Mutating a nanobody against a Nocardia WXG100 protein

The nanobody covered a helical surface on its target, a WXG100 family type VII secretion protein from Nocardia. Small and polar side chains made up much of this surface, with several acidic ones among them.

Target sequence: MGFKASAPQMDKFSQDMQKKHDDIAGLITAAHQIADNVNNPSFQGQAGRAFQSAMEEFLAAASKLNEELNTNAQTVKTIASQFSDSELENYKRIHAADMVEVPQLKM

Starting nanobody: QVQLVESGGGLVQPRGSLRLSCAASGFTSEFVGSSWYRQAPGKEREMVSTISYNGKYINYSDSVKGRFTISRDNAKNTVYLHMNSLKPEDTAVYYCNAYSSSGRPWGQGTQVTVSS

In silico complex, binder last:
Amino acid sequence: MGFKASAPQMDKFSQDMQKKHDDIAGLITAAHQIADNVNNPSFQGQAGRAFQSAMEEFLAAASKLNEELNTNAQTVKTIASQFSDSELENYKRIHAADMVEVPQLKM
Amino acid sequence: QVQLVESGGGLVQPRGSLRLSCAASGFTSEFVGSSWYRQAPGKEREMVSTISYNGKYINYSDSVKGRFTISRDNAKNTVYLHMNSLKPEDTAVYYCNAYSSSGRPWGQGTQVTVSS
Repeated sequence: MGFKASAPQMDKFSQDMQKKHDDIAGLITAAHQIADNVNNPSFQGQAGRAFQSAMEEFLAAASKLNEELNTNAQTVKTIASQFSDSELENYKRIHAADMVEVPQLKM
Repeated sequence: QVQLVESGGGLVQPRGSLRLSCAASGFTSEFVGSSWYRQAPGKEREMVSTISYNGKYINYSDSVKGRFTISRDNAKNTVYLHMNSLKPEDTAVYYCNAYSSSGRPWGQGTQVTVSS
């Protein structure tokens, strides 16, 4: 009964995910700057433009994955908040009695 | 469509200060970071400063380090460039851009002119 994951543990996990999201955003930002530095006059030919295009596509894809990481972190945080107070006890009673799903968790 | 609008440029005396703003609108994807670039007449566009969404990654070009400060107000989707101790060599059109999952939009630019 008390050996399952707790609301504080889920909140900690959500905070850790958000920190990773923030760190990755910084790395993506730094990578844009590095890619811009490669785009100097000596590297402006067709090869330079191809490199720039490939890097922008890669970094946009990385940004989209990082956006999904943040979305998942918010989902975990929402779950933790549902189990963090007296509503948790009411939720458990309702869930155990009749409800098998939480609407805000179902898409 | 994401649109970036720079503002705050103008004519300023040497050693003066100026604050540029880059306001984003229509933005529906996650901001990752933003940068300020500048281009002086006859010169290549160069990076001035970069900031990530949460402000934890910040970088400056050597030419502005110690004089310029970049900051971000996420509630307003606005990035600022606080420019102090301005020099004639800071004269340029200043552009902002944003890094996002849907691309890298650029603003139209704002003119900064430092002259006596």

Residues are numbered sequentially along each chain, without an antibody scheme. At the start, the binder's CDR1 loop lay against target H21, A25, I28, T29, S63 and E67. CDR2 met target D22, T29, A30 and Q33, while CDR3 reached from target T29, H32 and D36 across to E56, S63, K64 and E67.

All structures and outcomes here were computed, and no affinity was measured. Each step mutated the best binder so far, called the reference, and was compared with it.

1. Mutating V to I at position 32 and Y to F at position 57 was predicted to weaken binding. In the reference, V32 of CDR1 rested against target A25, I28 and S63, with a backbone hydrogen bond to target T29, while Y57 of CDR2 covered target T29 and A30. The variant could not be placed reliably, so it was unclear whether the added carbon or the missing hydroxyl mattered.

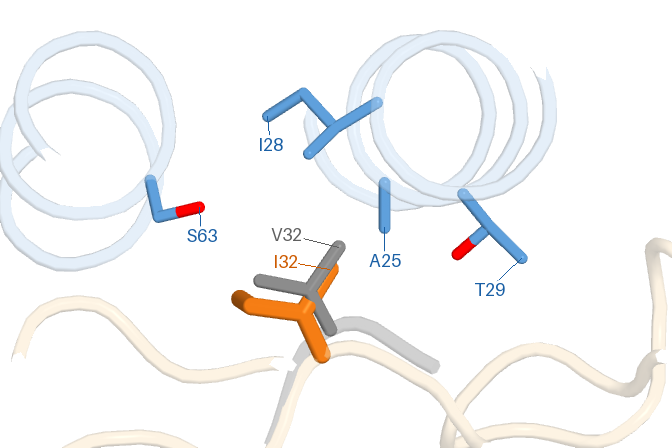
V to I at position 32, with the old side chain gray, the new one orange, and target A25, I28, T29 and S63 blue. Here and below, any dashes link polar atoms that lie close in one sampled model; some don't hold up in repeat predictions, and the text doesn't count them.

2. With V to T at position 32 and S to V at position 101, the design greatly underperformed in silico. Binder S101, in CDR3, had touched target S63 and K64 and hydrogen-bonded to target E67. A valine side chain cannot make that bond, and threonine added polarity near target A25 and I28. No dependable model emerged, and neither mutation could be blamed individually.

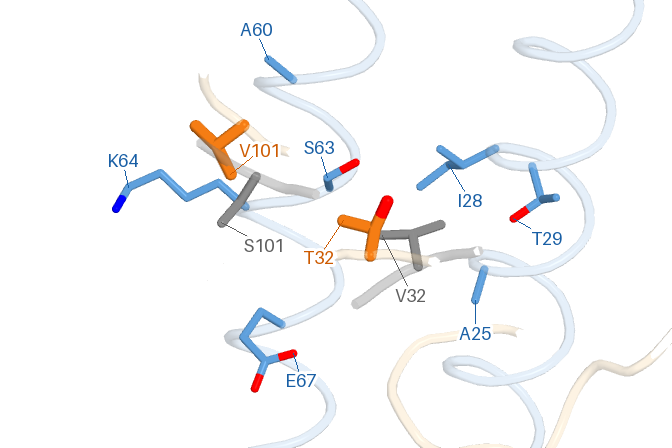
V to T at position 32 and S to V at position 101, near target A25, I28, S63 and E67.

3. Changing I to S at position 51 and Y to S at position 99 was expected to reduce affinity sharply. Binder I51 in CDR2 had only grazed target T29, whereas Y99 in CDR3 lay against target T29 and H32. Serine may have left a gap at the interface or within the nanobody's own fold, but the variant's position was too uncertain to tell.

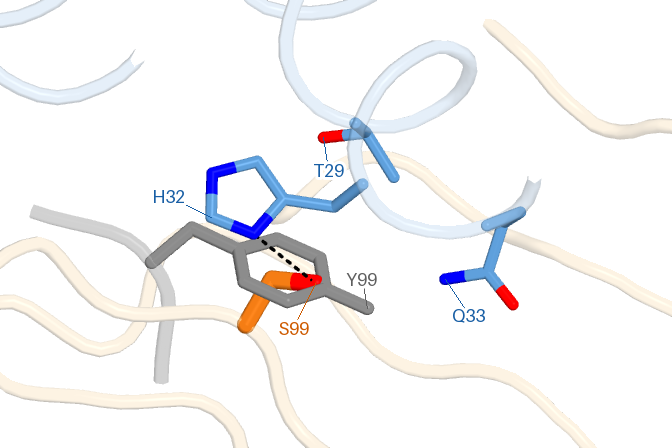
Y to S at position 99, beside target T29, H32 and Q33.

4. Combining S to A at position 52 with Y to F at position 57 left predicted binding about the same. Binder S52 in CDR2 had skimmed target A25, G26 and T29, and alanine settled against the last of these. The ring at position 57 shifted from target T29 and A30 to A30 and Q33, while binder T50 lost its hydrogen bond to target Q33. Gains and losses may have cancelled, and the reference was kept.

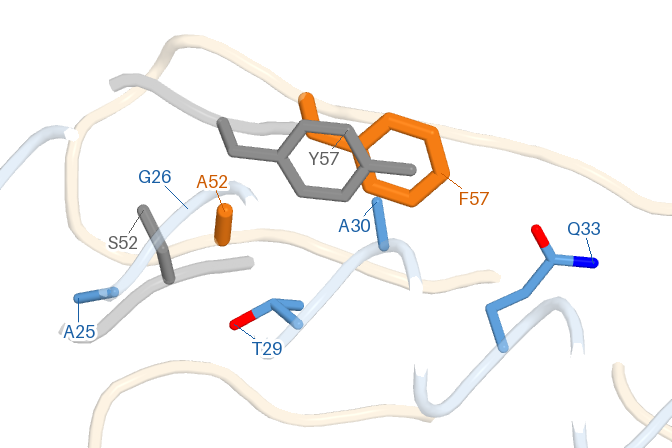
S to A at position 52 and Y to F at position 57, near target T29, A30 and Q33.

5. The pair E to N at position 30 and V to T at position 32 underperformed in silico. Binder E30 in CDR1 had hydrogen-bonded to target H21 while lying against the like-charged target E67. Asparagine removed that charge, but may have been too short to keep the bond. Without a trustworthy structure, this remained conjecture, as did the contribution of threonine.

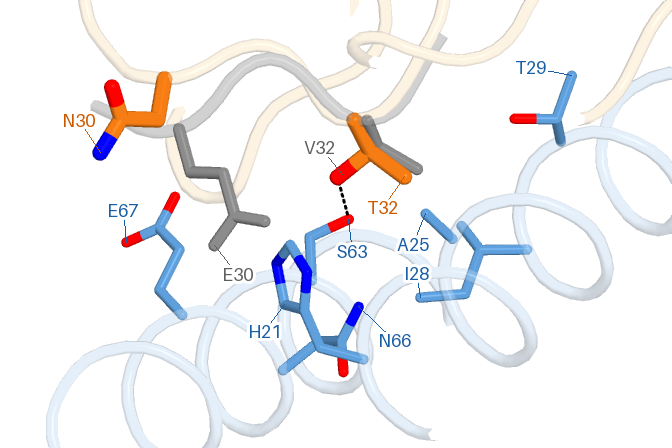
E to N at position 30 and V to T at position 32, near target H21, I28, S63 and E67.

6. A large loss of affinity was predicted for V to I at position 32 with G to S at position 33. Binder G33 had made only glancing contact with target T29. Both mutations enlarged CDR1 where its backbone approached that residue, so crowding was plausible, although the variant had no well-defined placement to confirm it.

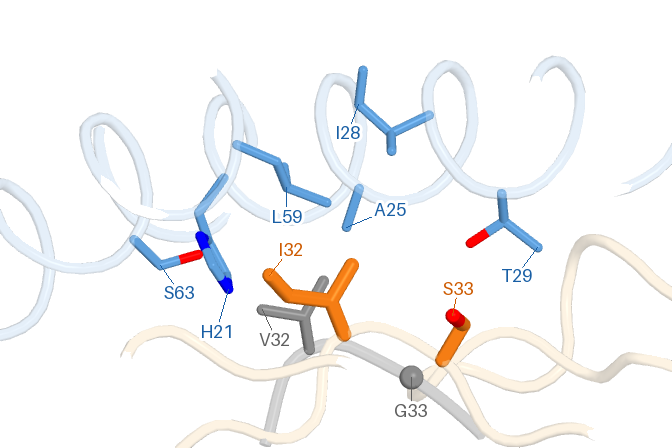
V to I at position 32 and G to S at position 33, near target A25, I28, T29 and S63.

7. Mutating K to S at position 56 made no appreciable difference in silico. This CDR2 lysine had been near target K19, another positive charge. Serine removed that pairing and brushed target D22 and G26, while binder Y57 gained contact with target G26 and a hydrogen bond to target Q33. These apparent gains brought no predicted benefit, and the lysine stayed.

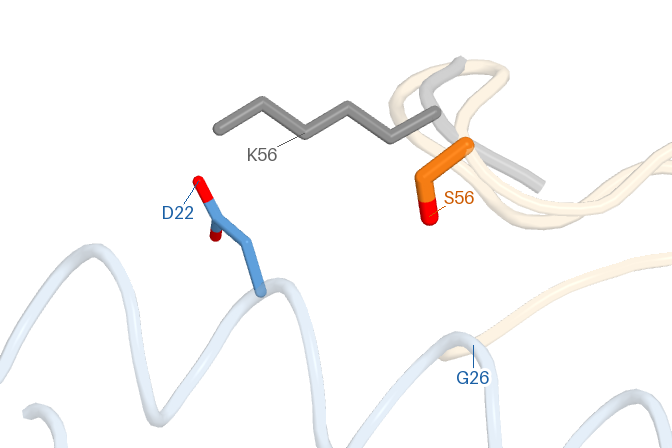
K to S at position 56, beside target D22 and G26.

8. The single mutation N to K at position 54 was predicted to weaken binding. Binder N54 in CDR2 had rested on target D22, so a positive charge might have seemed a natural partner. The long lysine may have fitted this turn poorly, though the modelled complex was too uncertain to show why.

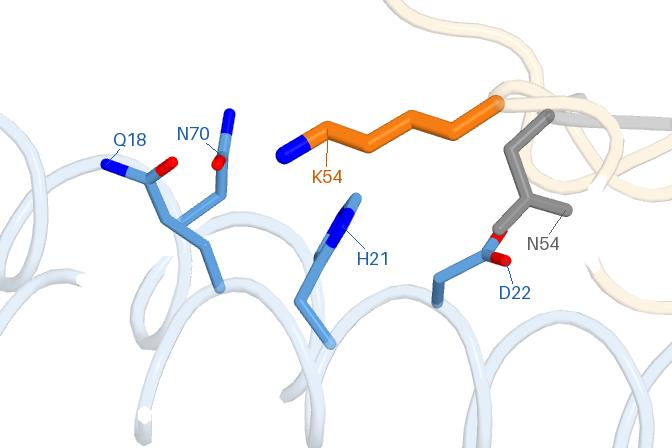
N to K at position 54, with target Q18, H21, D22 and N70.

9. Introducing S to R at both positions 52 and 101 was expected to reduce affinity. The first serine had faced target A25, G26 and T29, and the second had bonded to target E67. Arginine can pair with glutamate, but its bulk may have been hard to accommodate at either site. No reliable arrangement of the complex was found, and the starting design remained the reference.

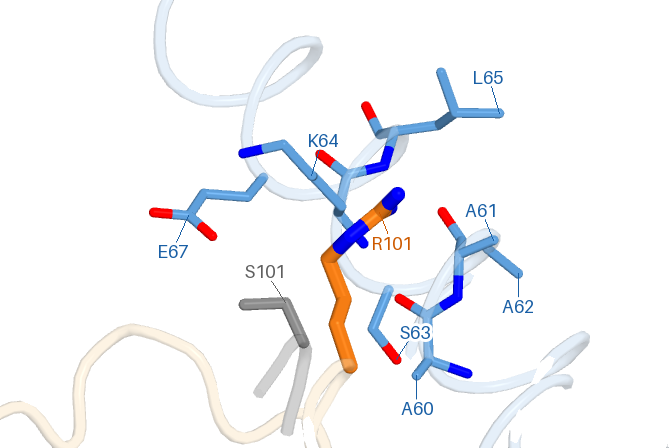
S to R at position 101, overlaid on the earlier design's pose near target A60, S63, K64 and E67.

10. The variant with S to D at position 52 and S to T at position 100 outperformed the reference in silico. Binder D52 sat against target G26 and T29, which serine had scarcely reached, while T100 in CDR3 kept the same faint contact with target A60 and S63. Binder Y53 gained packing against target H21 and hydrogen bonds to target H21 and D22, although binder T50 lost its bond to target Q33. A better-seated CDR2 was a plausible explanation, but neither mutation was tested alone. Both were carried forward.

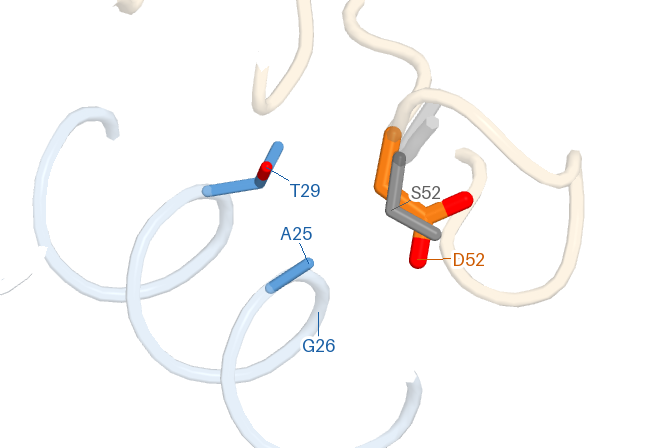
S to D at position 52, beside target A25, G26 and T29.

11. Weaker binding was predicted for Y to A at position 99. The tyrosine had covered target T29 and H32, whereas alanine hardly reached the histidine. Binder N54 gained a hydrogen bond to target D22, and binder R104 both bonded to and leaned on target H32. These additions apparently could not replace the broad aromatic surface, and the mutation was dropped.

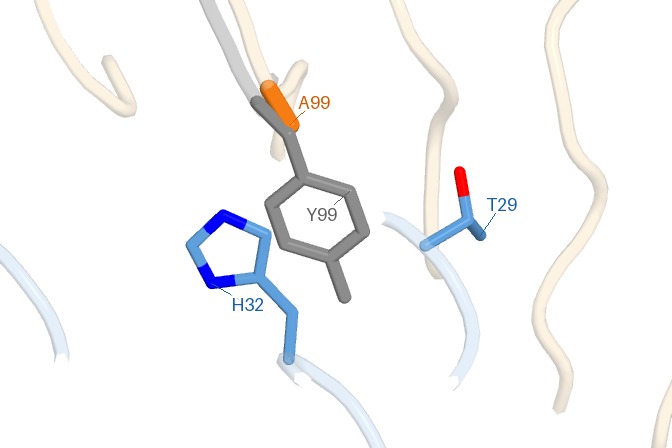
Y to A at position 99, beside target T29 and H32.

12. On its own, V to T at position 32 was expected to enhance affinity. Threonine, similar to valine in shape, stayed against target A25 and I28 and turned the contact with target S63 into a hydrogen bond. Its methyl and hydroxyl groups seemed to suit this partly polar site, and it joined the reference. The losses in steps 2 and 5 may therefore have come from the accompanying mutations or from the earlier sequence background.

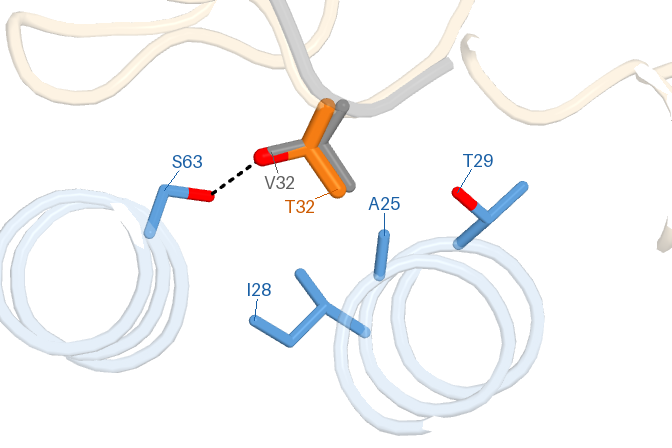
V to T at position 32, among target A25, I28, T29 and S63.

13. Repeating K to S at position 56 left expected affinity essentially unchanged. By now the lysine formed a salt bridge with target D22, which serine only brushed. The bridge seemed to contribute little, as is common for charge pairs exposed to water. The reference was retained.

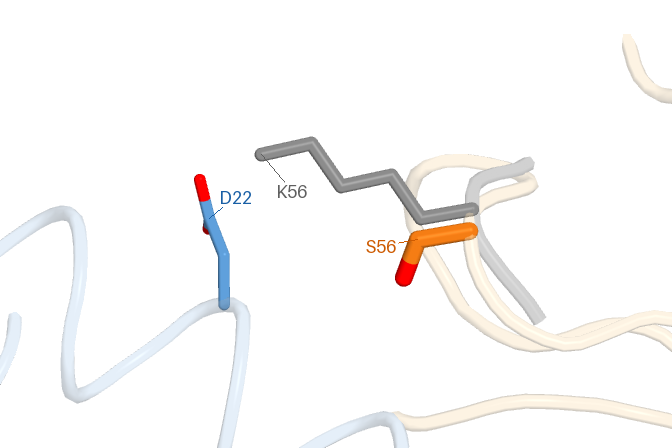
K to S at position 56, beside target D22.

14. Together, E to Q at position 30 and S to I at position 101 underperformed in silico. Binder Q30 lost the hydrogen bond to target H21 and most of the contact with target E67. Binder I101 still lay against target S63 and K64 but had no hydroxyl to offer target E67. The lost polar contacts may have explained the decline, though their shares could not be separated, and neither mutation was kept.

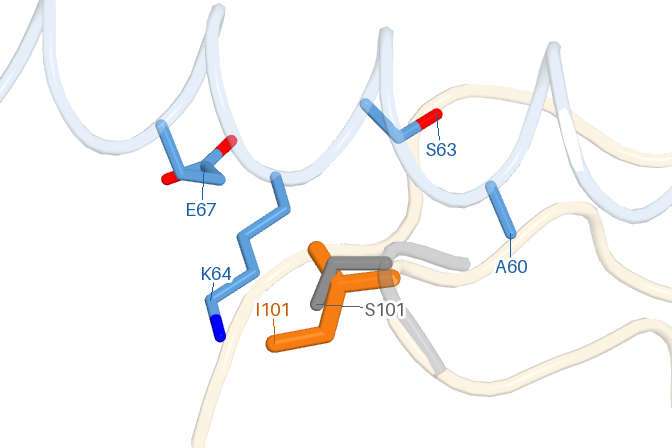
S to I at position 101, with target A60, S63, K64 and E67.

15. Mutating N to G at position 54 and Y to M at position 57 was predicted to strengthen binding. Position 54 remained in marginal contact with target D22. Methionine preserved the packing against target T29 and A30 but gave up tyrosine's hydrogen bond to target Q33. Binder Y53 also lost its bonds to target H21 and D22 and its packing against the latter. The contacts thus did not explain the gain, although glycine may have eased the turn or flexible methionine fitted more comfortably. Both mutations entered the reference.

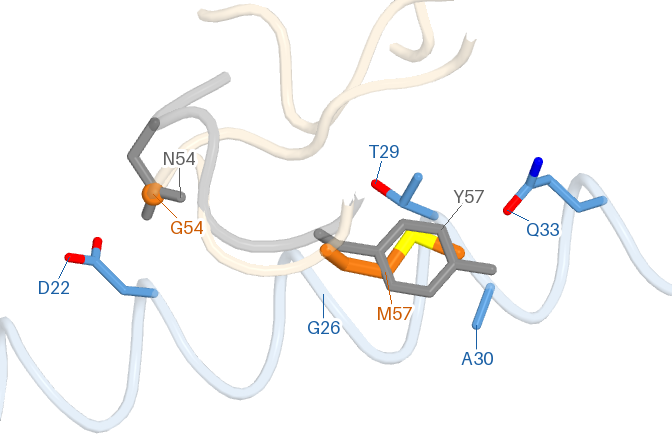
N to G at position 54 and Y to M at position 57, near target D22, T29, A30 and Q33.

16. With Y to Q at position 99, the design underperformed by a wide margin in silico. Glutamine lacked the flat ring that had rested on target T29 and H32, and the variant could not be positioned with confidence. Together with step 11, this suggested that the site favored an aromatic surface over a small or flexible polar side chain.

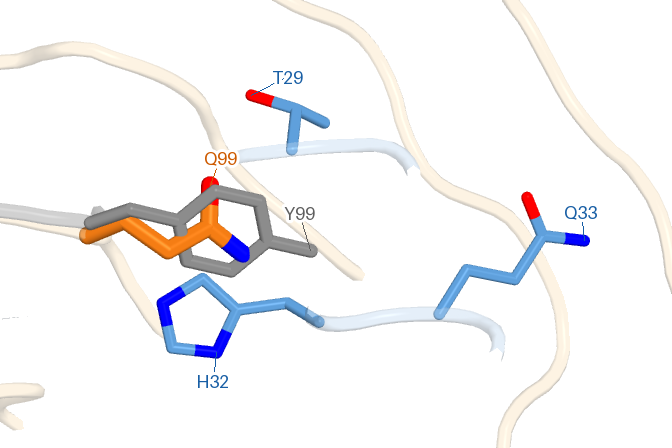
Y to Q at position 99, beside target T29, H32 and Q33.

17. Predicted binding held steady after S to Q at position 101. Glutamine stayed against target S63 and K64 but lost the hydrogen bond to target E67. Binder E30 came near that like charge, and binder R104 lost its salt bridge to target E56. The contacts did not explain why this cost so little, and the mutation was not adopted.

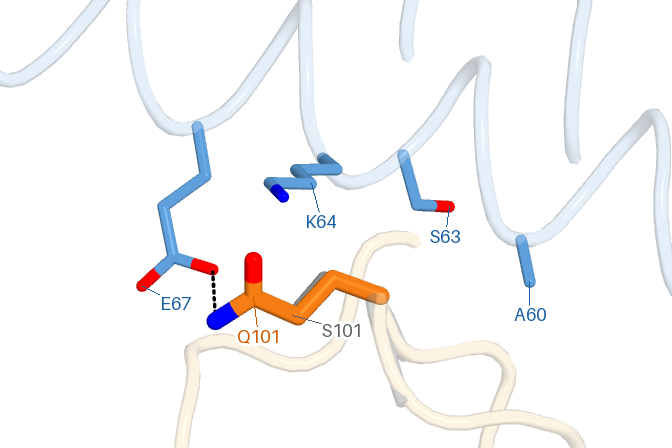
S to Q at position 101, with target A60, S63, K64 and E67.

The best design was the one from step 15. It carried V to T at position 32, S to D at position 52, N to G at position 54, Y to M at position 57 and S to T at position 100. It far outperformed the starting nanobody in silico, and its interface was predicted with moderate confidence.

Final nanobody: QVQLVESGGGLVQPRGSLRLSCAASGFTSEFTGSSWYRQAPGKEREMVSTIDYGGKMINYSDSVKGRFTISRDNAKNTVYLHMNSLKPEDTAVYYCNAYTSSGRPWGQGTQVTVSS

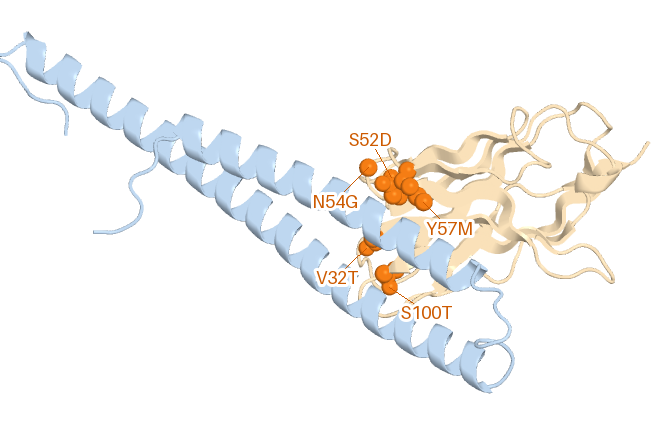
The final complex, with the target pale blue, the binder pale orange and side chains that differ from the start as orange spheres.

For this target, the predictions most clearly favored tyrosine at binder position 99, covering target T29 and H32, and threonine at position 32, touching target A25 and I28 while bonding to target S63. In CDR2 they favored aspartate at position 52 against target G26 and T29, glycine at 54, and methionine at 57 over target T29 and A30, although each arrived as part of a pair.

Polar contacts surrounded this center. Binder E30 bonded to target H21, binder T50 and N59 to target Q33, and binder Y37 to target D36, while binder R104 paired with target D36 and E56. None of these binder residues was mutated alone, so their individual worth remained unknown. Binder position 56 accepted lysine or serine, and position 101 serine or glutamine.

The predictions argued against removing the ring at position 99 or placing lysine at 54. On weaker evidence from paired mutations, they also disfavored replacing the glutamate at 30, enlarging 32 and 33, placing arginine at 52, and placing valine, isoleucine or arginine at 101. Overall, they appeared to favor a close fit to the helical surface over simply adding positive charge near its acidic residues.